Client: The target is a YCII-related domain-containing protein from Sphingobium: MGTFVFEALDRPGMEARRLQARDLHRAYIRNTPTGMRCVLGGPLRERADGPMHGTLLVFEADNADDVRTFMANDPYQLADLFEMVTVWEWSLGLGHIVVG

My starting nanobody, numbered sequentially, is: QVQLVETGGGLVQAGGSLRLSCAASGSTLSDYAVGWFRQAPGKEREFVATILWTGGIAYYADSVKGRFTISRDNGKNMVYLQMHSLKPEDTAIYYCAAVPIRFGTTYGPRTYWGQGTQVTVSS

Modelled complex:
């Protein structure tokens, strides 16, 4: 069991397509397999008043490859939004994760 | 590299049924996440359904939930979309999509698309 960061950056001009898949993406990441949880996440923007340009999610999981496999089926990924996807191992150093 | 071909579209009256098929070649679908999308004229391509690569759990857009069923047969290298209770609003080109489930740590996999099959639902 570890903590992993899923970071994805959109291809240019994808906000409309992202919005079409957003509700399904949110449902998908809330229904994780046994041994995996999405504990926080949200869209990335270059500026607060700008368009969404990516996704950052934090998972508890057994390993990074389980996160990669799960996220290959994400509606956002199937919709071909992402130019780059990286899964990082992560240790919480400051703050607290609050699951709402 | 995987190639996808959709079949089974056509003209059907409202309330009717169609079964779409997506045949994969060049790779084994067991290595892919798969889904169906559709695009009506002048609209963005929208998500319809996906089924987990393990084949057990499916997710549907609210507009098709209860009417459409996605399935996969990895032995036949096929994905299906069974459509019931069709409405004029379901009129669109339907596309099969596939994403490799194994990819590198720095780059995400690209989505492969079929050419699409037209579904037209008359009132």
């Amino acid at each position: 069991m570890g903590t992993f960061v899923f970071e994805a950056l959109d291809r240019p001009g994808m906000e409309a397509r992202r919005l079409q898949a957003r509700d399904l993406h949110r449902a998908y990441i809330r229904n994780t397999p046994t041994g995996m949880r999405c504990v926080l996440g949200g869209p990335l923007r270059e500026r607060a008043d700008g368009p969404m340009h990516g996704t950052l999610l934090v998972f508890e999981a057994d390993n990074a490859d389980d996160v990669r496999t799960f996220m290959a089926n994400d509606p956002y990924q199937l919709a071909d939004l992402f130019e780059m996807v990286t899964v990082w191992e992560w240790s919480l150093g400051l703050g607290h994760i609050v699951v709402g | 590299q995987v190639q996808l071909v959709e079949t089974g579209g056509g003209l059907v009256q409202a309330g009717g049924s169609l079964r779409l098929s997506c045949a994969a070649s060049g790779s084994t679908l067991s290595d892919y996440a798969v889904g169906w999308f559709r695009q009506a004229p002048g609209k963005e391509r929208e998500f319809v359904a996906t089924i987990l690569w393990t084949g057990g759990i499916a997710y549907y857009a609210d507009s098709v939930k209860g009417r459409f069923t996605i399935s996969r047969d990895n032995g036949k290298n096929m994905v299906y979309l069974q459509m019931h209770s069709l409405k004029p609003e379901d009129t669109a080109i339907y596309y099969c999509a596939a994403v490799p489930i194994r990819f590198g740590t720095t780059y995400g996999p690209r989505t492969y698309w079929g050419q699409g099959t037209q579904v037209t639902v008359s009132s």

Consultant: All structures here are computer models, and every effect on binding is predicted from them rather than measured.

Client: What happens with threonine in place of Gly104 and asparagine in place of Pro109?

Consultant: The pair is predicted to be strongly beneficial. These CDR3 positions had little target contact; now their backbones hydrogen-bond to the target's Arg68 and Arg11, respectively. Unlike glycine, threonine restrains the loop, while losing proline frees a backbone amide. Either could help, and both carry forward in the current lead.

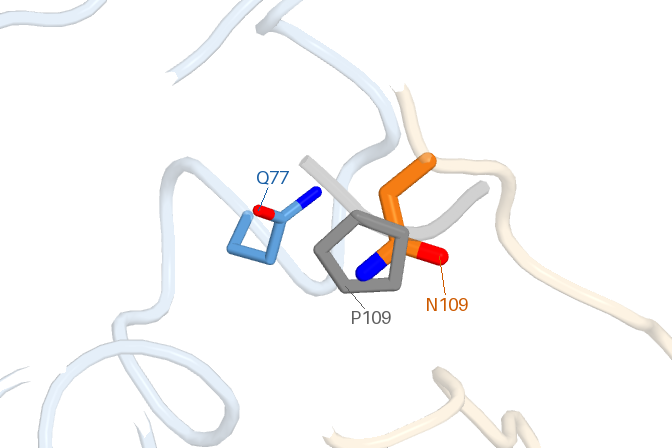
Asparagine replacing Pro109 near target Gln77, with the old side chain gray, the new orange and target residues blue. Throughout, dashed lines are the polar contacts of just the one model drawn; the text goes by what most predictions agree on, which may be fewer bonds.

Client: And methionine in place of Leu52, with valine in place of Tyr107?

Consultant: This variant is computed to be highly unfavorable. In CDR2, methionine keeps leucine's contact with target Asn73 and adds Tyr28. In CDR3, however, valine loses tyrosine's packing against target Arg68 and Val85 and its backbone bond to Val85, plausibly the costlier change.

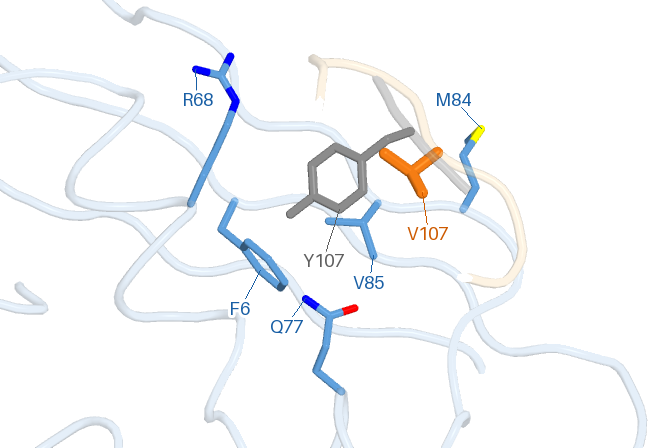
Valine replacing Tyr107, with target Arg68, Met84 and Val85.

Client: Tryptophan in place of Thr104?

Consultant: It is predicted to be strongly deleterious. Tryptophan still hydrogen-bonds to target Arg68 and packs against it, Ala72 and Val85, but the binder's Thr105 loses its backbone bond to target Val87. The bulky ring may pull the loop off that strand.

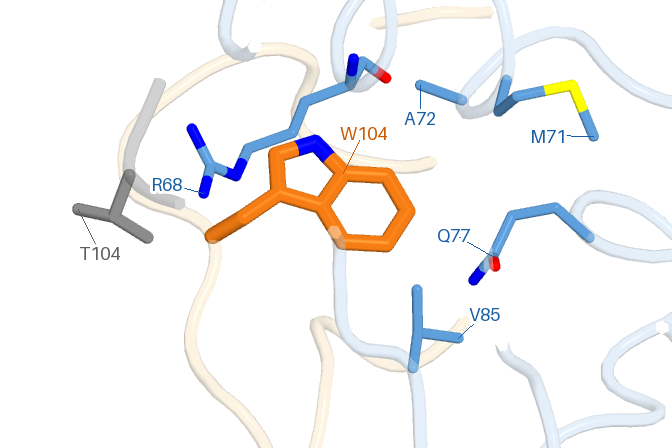
Tryptophan replacing Thr104 near target Arg68, Ala72 and Val85, with the old binder overlaid on the new pose.

Client: What about phenylalanine in place of Thr50 and serine in place of Arg110?

Consultant: Together they are computed to be very unfavorable, leaving no reliable binding arrangement. CDR3's Arg110 only grazed the target, whereas CDR2's Thr50 hydrogen-bonded to target Asn73 and rested against Leu78. Swapping that hydroxyl for a large ring is the likelier problem.

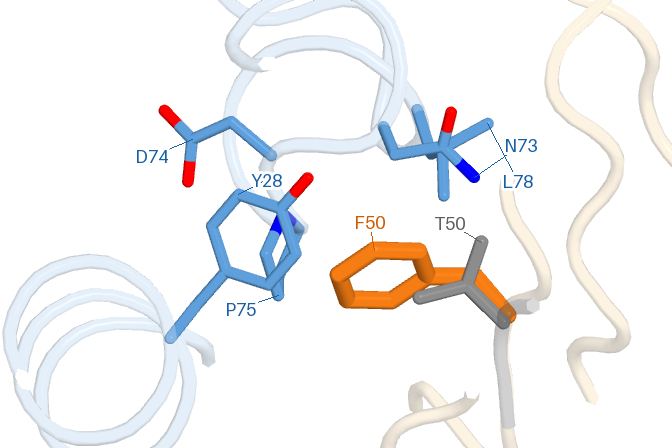
Phenylalanine replacing Thr50, overlaid on the earlier pose near target Asn73 and Leu78.

Client: Tyrosine in place of Thr104?

Consultant: The mutation is predicted to be strongly deleterious. Packing against target Arg68 replaces the hydrogen bond, and the binder's Thr105 lets go of target Val87 and Trp88. As with tryptophan, a large aromatic seems to displace its neighbor.

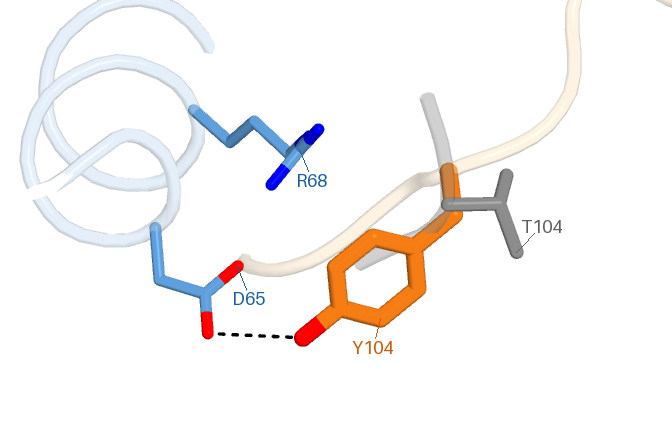
Tyrosine replacing Thr104, with target Asp65 and Arg68.

Client: Threonine in place of Ala33, plus aspartate in place of Thr50?

Consultant: That combination is computed to be highly unfavorable, and no dependable complex emerges. CDR1's Ala33 nestled against target Ala72 and Asn73, where threonine may be too big. Aspartate would put a charge beside the target's hydrophobic Leu78. Either could be responsible.

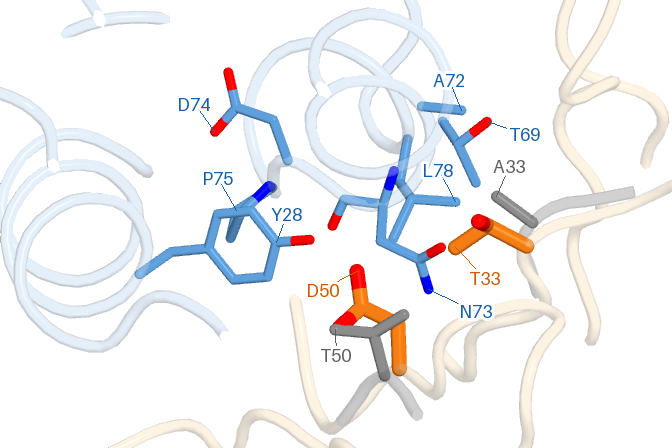
Threonine replacing Ala33 and aspartate replacing Thr50, overlaid on the earlier pose near target Ala72, Asn73 and Leu78.

Client: How about threonine in place of Val99 and proline in place of Phe103?

Consultant: These CDR3 mutations are predicted to be severely deleterious, with the binder's placement uncertain. Val99 packed against target Gln77 and Leu78, and Phe103 against Asp65. Threonine makes a greasy contact polar and proline constrains the backbone, but their effects cannot be separated here.

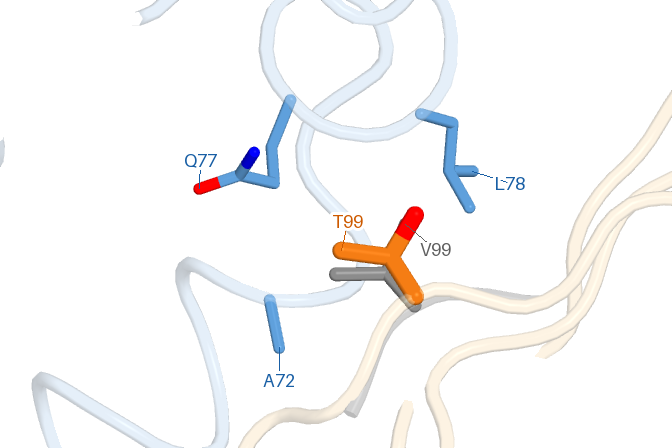
Threonine replacing Val99, overlaid on the earlier pose near target Ala72, Gln77 and Leu78.

Client: Arginine in place of Gly108?

Consultant: This is computed to be favorable. Glycine merely brushed the target's Glu83 and Met84. Arginine extends from CDR3 to form a salt bridge with Glu83 and packs against Met84, suiting a spot where an acid adjoins a hydrophobic residue. It joins the current lead.

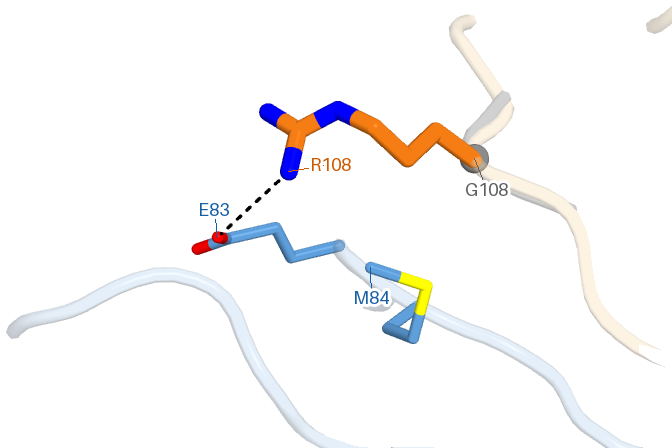
Arginine replacing Gly108, with target Glu83 and Met84.

Client: And proline in place of Phe103 on its own?

Consultant: Alone, it is predicted to be deleterious. Proline scarcely reaches target Asp65, where the ring packed, and the binder's Thr106 and Tyr107 lose packing with target Met84 and Arg68, respectively. New hydrogen bonds further along the loop apparently do not compensate.

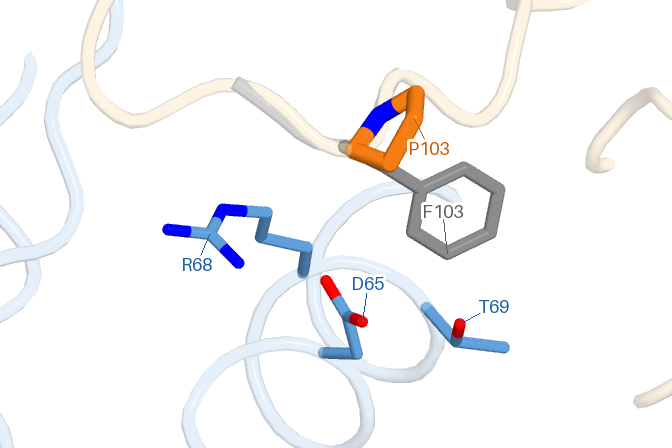
Proline replacing Phe103, with target Asp65, Arg68 and Thr69.

Client: Phenylalanine in place of Tyr107, with aspartate in place of Arg110?

Consultant: The result is computed to be unfavorable. Phenylalanine preserves the backbone bond and packing with target Val85 but loses Arg68. Aspartate gains a salt bridge to target Arg11, yet sits near the like-charged Asp80. Lost packing or repulsion might outweigh the gain.

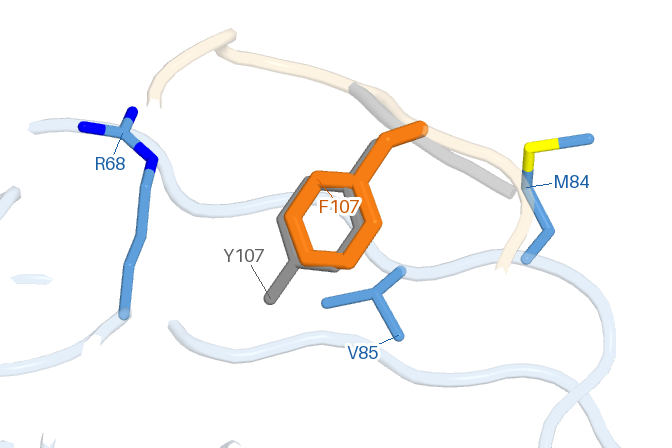
Phenylalanine replacing Tyr107, with target Arg68, Met84 and Val85.

Client: Tyrosine in place of Val99?

Consultant: It is predicted to be strongly deleterious. Tyrosine hydrogen-bonds to the backbone of target Ala72 but gives up valine's contact with Leu78. The whole binder shifts, and its Ala33 leaves target Ala72 and Asn73, suggesting too little room for a ring.

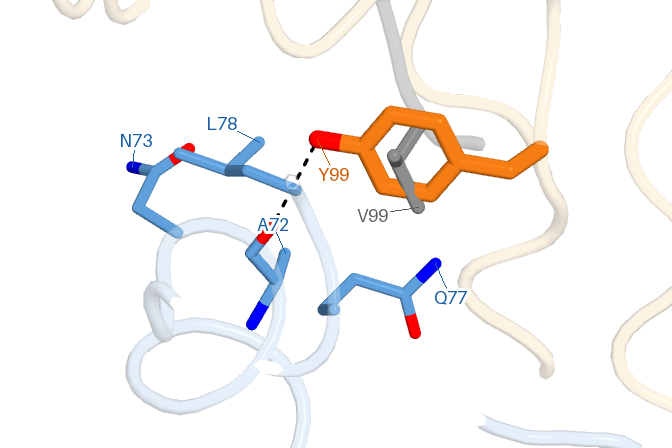
Tyrosine replacing Val99, with target Ala72, Asn73, Gln77 and Leu78.

Client: Proline in place of Thr111?

Consultant: That mutation is computed to be unfavorable. This CDR3 threonine hydrogen-bonded to the target backbone at Gln77 and Leu78, and through its own backbone to Asp80. Proline, with neither hydroxyl nor amide hydrogen, retains only packing against Asp80, which probably explains the decline.

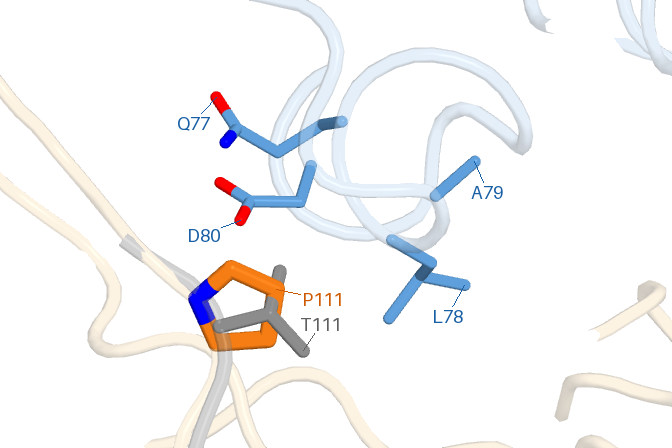
Proline replacing Thr111, with target Gln77, Leu78 and Asp80.

Client: What of arginine in place of Phe103 and glycine in place of Tyr107?

Consultant: The pair is predicted to be highly deleterious. Arginine still packs against target Asp65 and adds a hydrogen bond to Thr69. Glycine keeps the backbone bond to target Val85 but loses tyrosine's packing there and on Arg68. That bond alone may be insufficient, though arginine could share the blame.

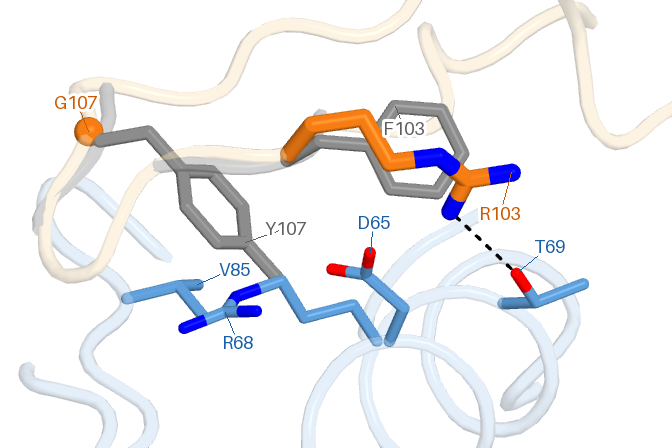
Arginine replacing Phe103 and glycine replacing Tyr107, with target Asp65, Arg68, Thr69 and Val85.

Client: Proline in place of Phe103, with serine in place of Thr104?

Consultant: This variant is computed to be strongly unfavorable, more so than proline alone. Packing against target Asp65 fades again, while serine keeps the backbone bond to Arg68. The contacts do not explain the extra cost; threonine's branching may steady the loop.

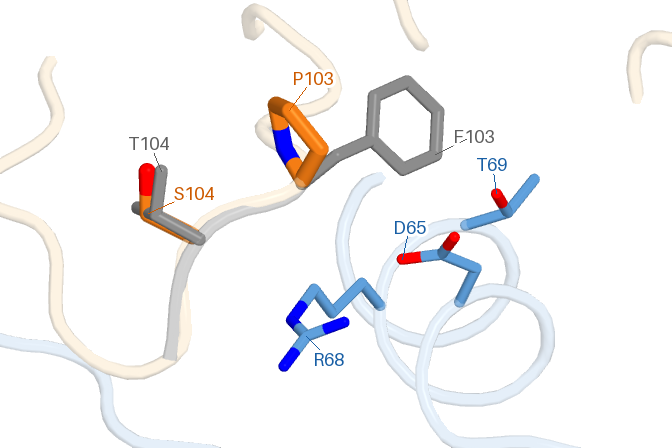
Proline replacing Phe103 and serine replacing Thr104, with target Asp65, Arg68 and Thr69.

Client: Isoleucine in place of Gly35 and serine in place of Tyr59?

Consultant: They are predicted to be severely deleterious, yielding no trustworthy complex. CDR1's Gly35 lay just beside target Leu78, where isoleucine could crowd. CDR2's Tyr59 packed against target Tyr28 and Asn31 and hydrogen-bonded to the latter's backbone, probably beyond serine's reach.

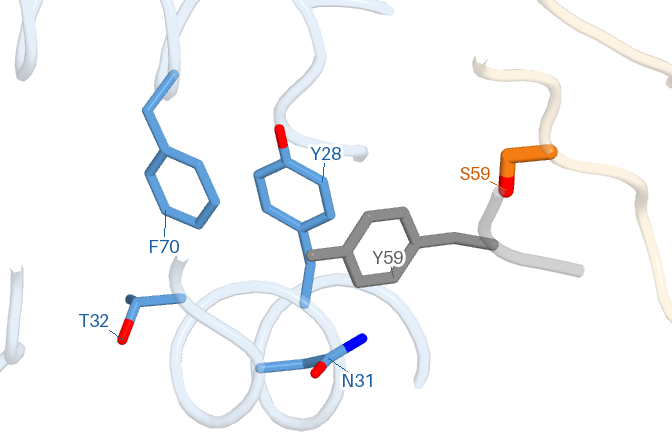
Serine replacing Tyr59, overlaid on the earlier pose near target Tyr28 and Asn31.

Client: Glutamine in place of Phe103?

Consultant: It is computed to be very unfavorable. Glutamine only skims target Asp65, and the binder's Thr106 loses target Met84, as in the proline and arginine variants on this lead. The ring may help position the loop.

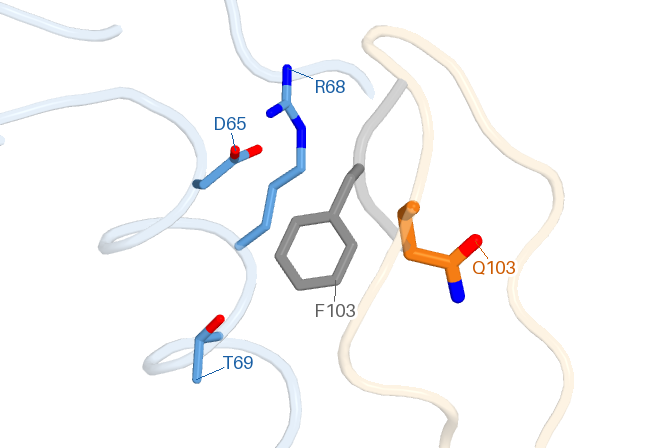
Glutamine replacing Phe103, with target Asp65, Arg68 and Thr69.

Client: Which design comes out best overall?

Consultant: The one carrying Thr104, Arg108 and Asn109, predicted to bind far better than the start: QVQLVETGGGLVQAGGSLRLSCAASGSTLSDYAVGWFRQAPGKEREFVATILWTGGIAYYADSVKGRFTISRDNGKNMVYLQMHSLKPEDTAIYYCAAVPIRFTTTYRNRTYWGQGTQVTVSS

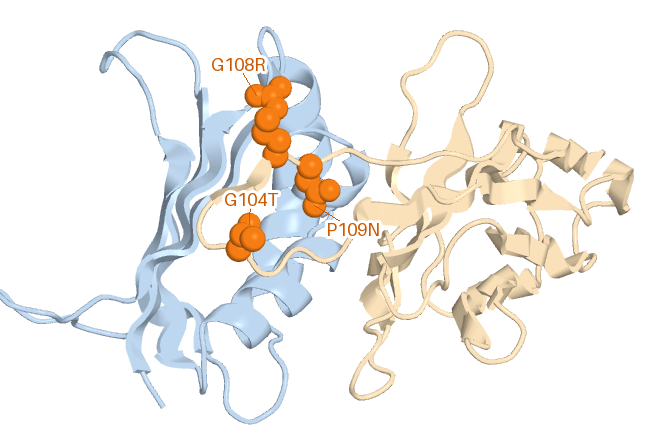
The final complex, target pale blue and binder pale orange, with side chains that differ from the start as orange spheres.

Client: So what does this target want from a binder?

Consultant: The predictions favor a CDR3 lying along the target's strand from Glu83 to Trp88, paired to its backbone through binder Thr105 and Tyr107. They favor aromatic rings at binder positions 103 and 107, compact threonine at 104, a long positive side chain at 108 facing target Glu83, and a backbone free to hydrogen-bond at 109.

Around the target's helical patch from Ala72 to Leu78, they favor a small hydrophobic residue at binder position 99 and threonine's hydroxyl at 111. Small residues at 33, 35 and 50, and tyrosine at 59, also look worth keeping, though these changed only in pairs. The predictions argue against large rings at 99 or 104, proline at 103 or 111, and new contacts bought by loosening the strand pairing.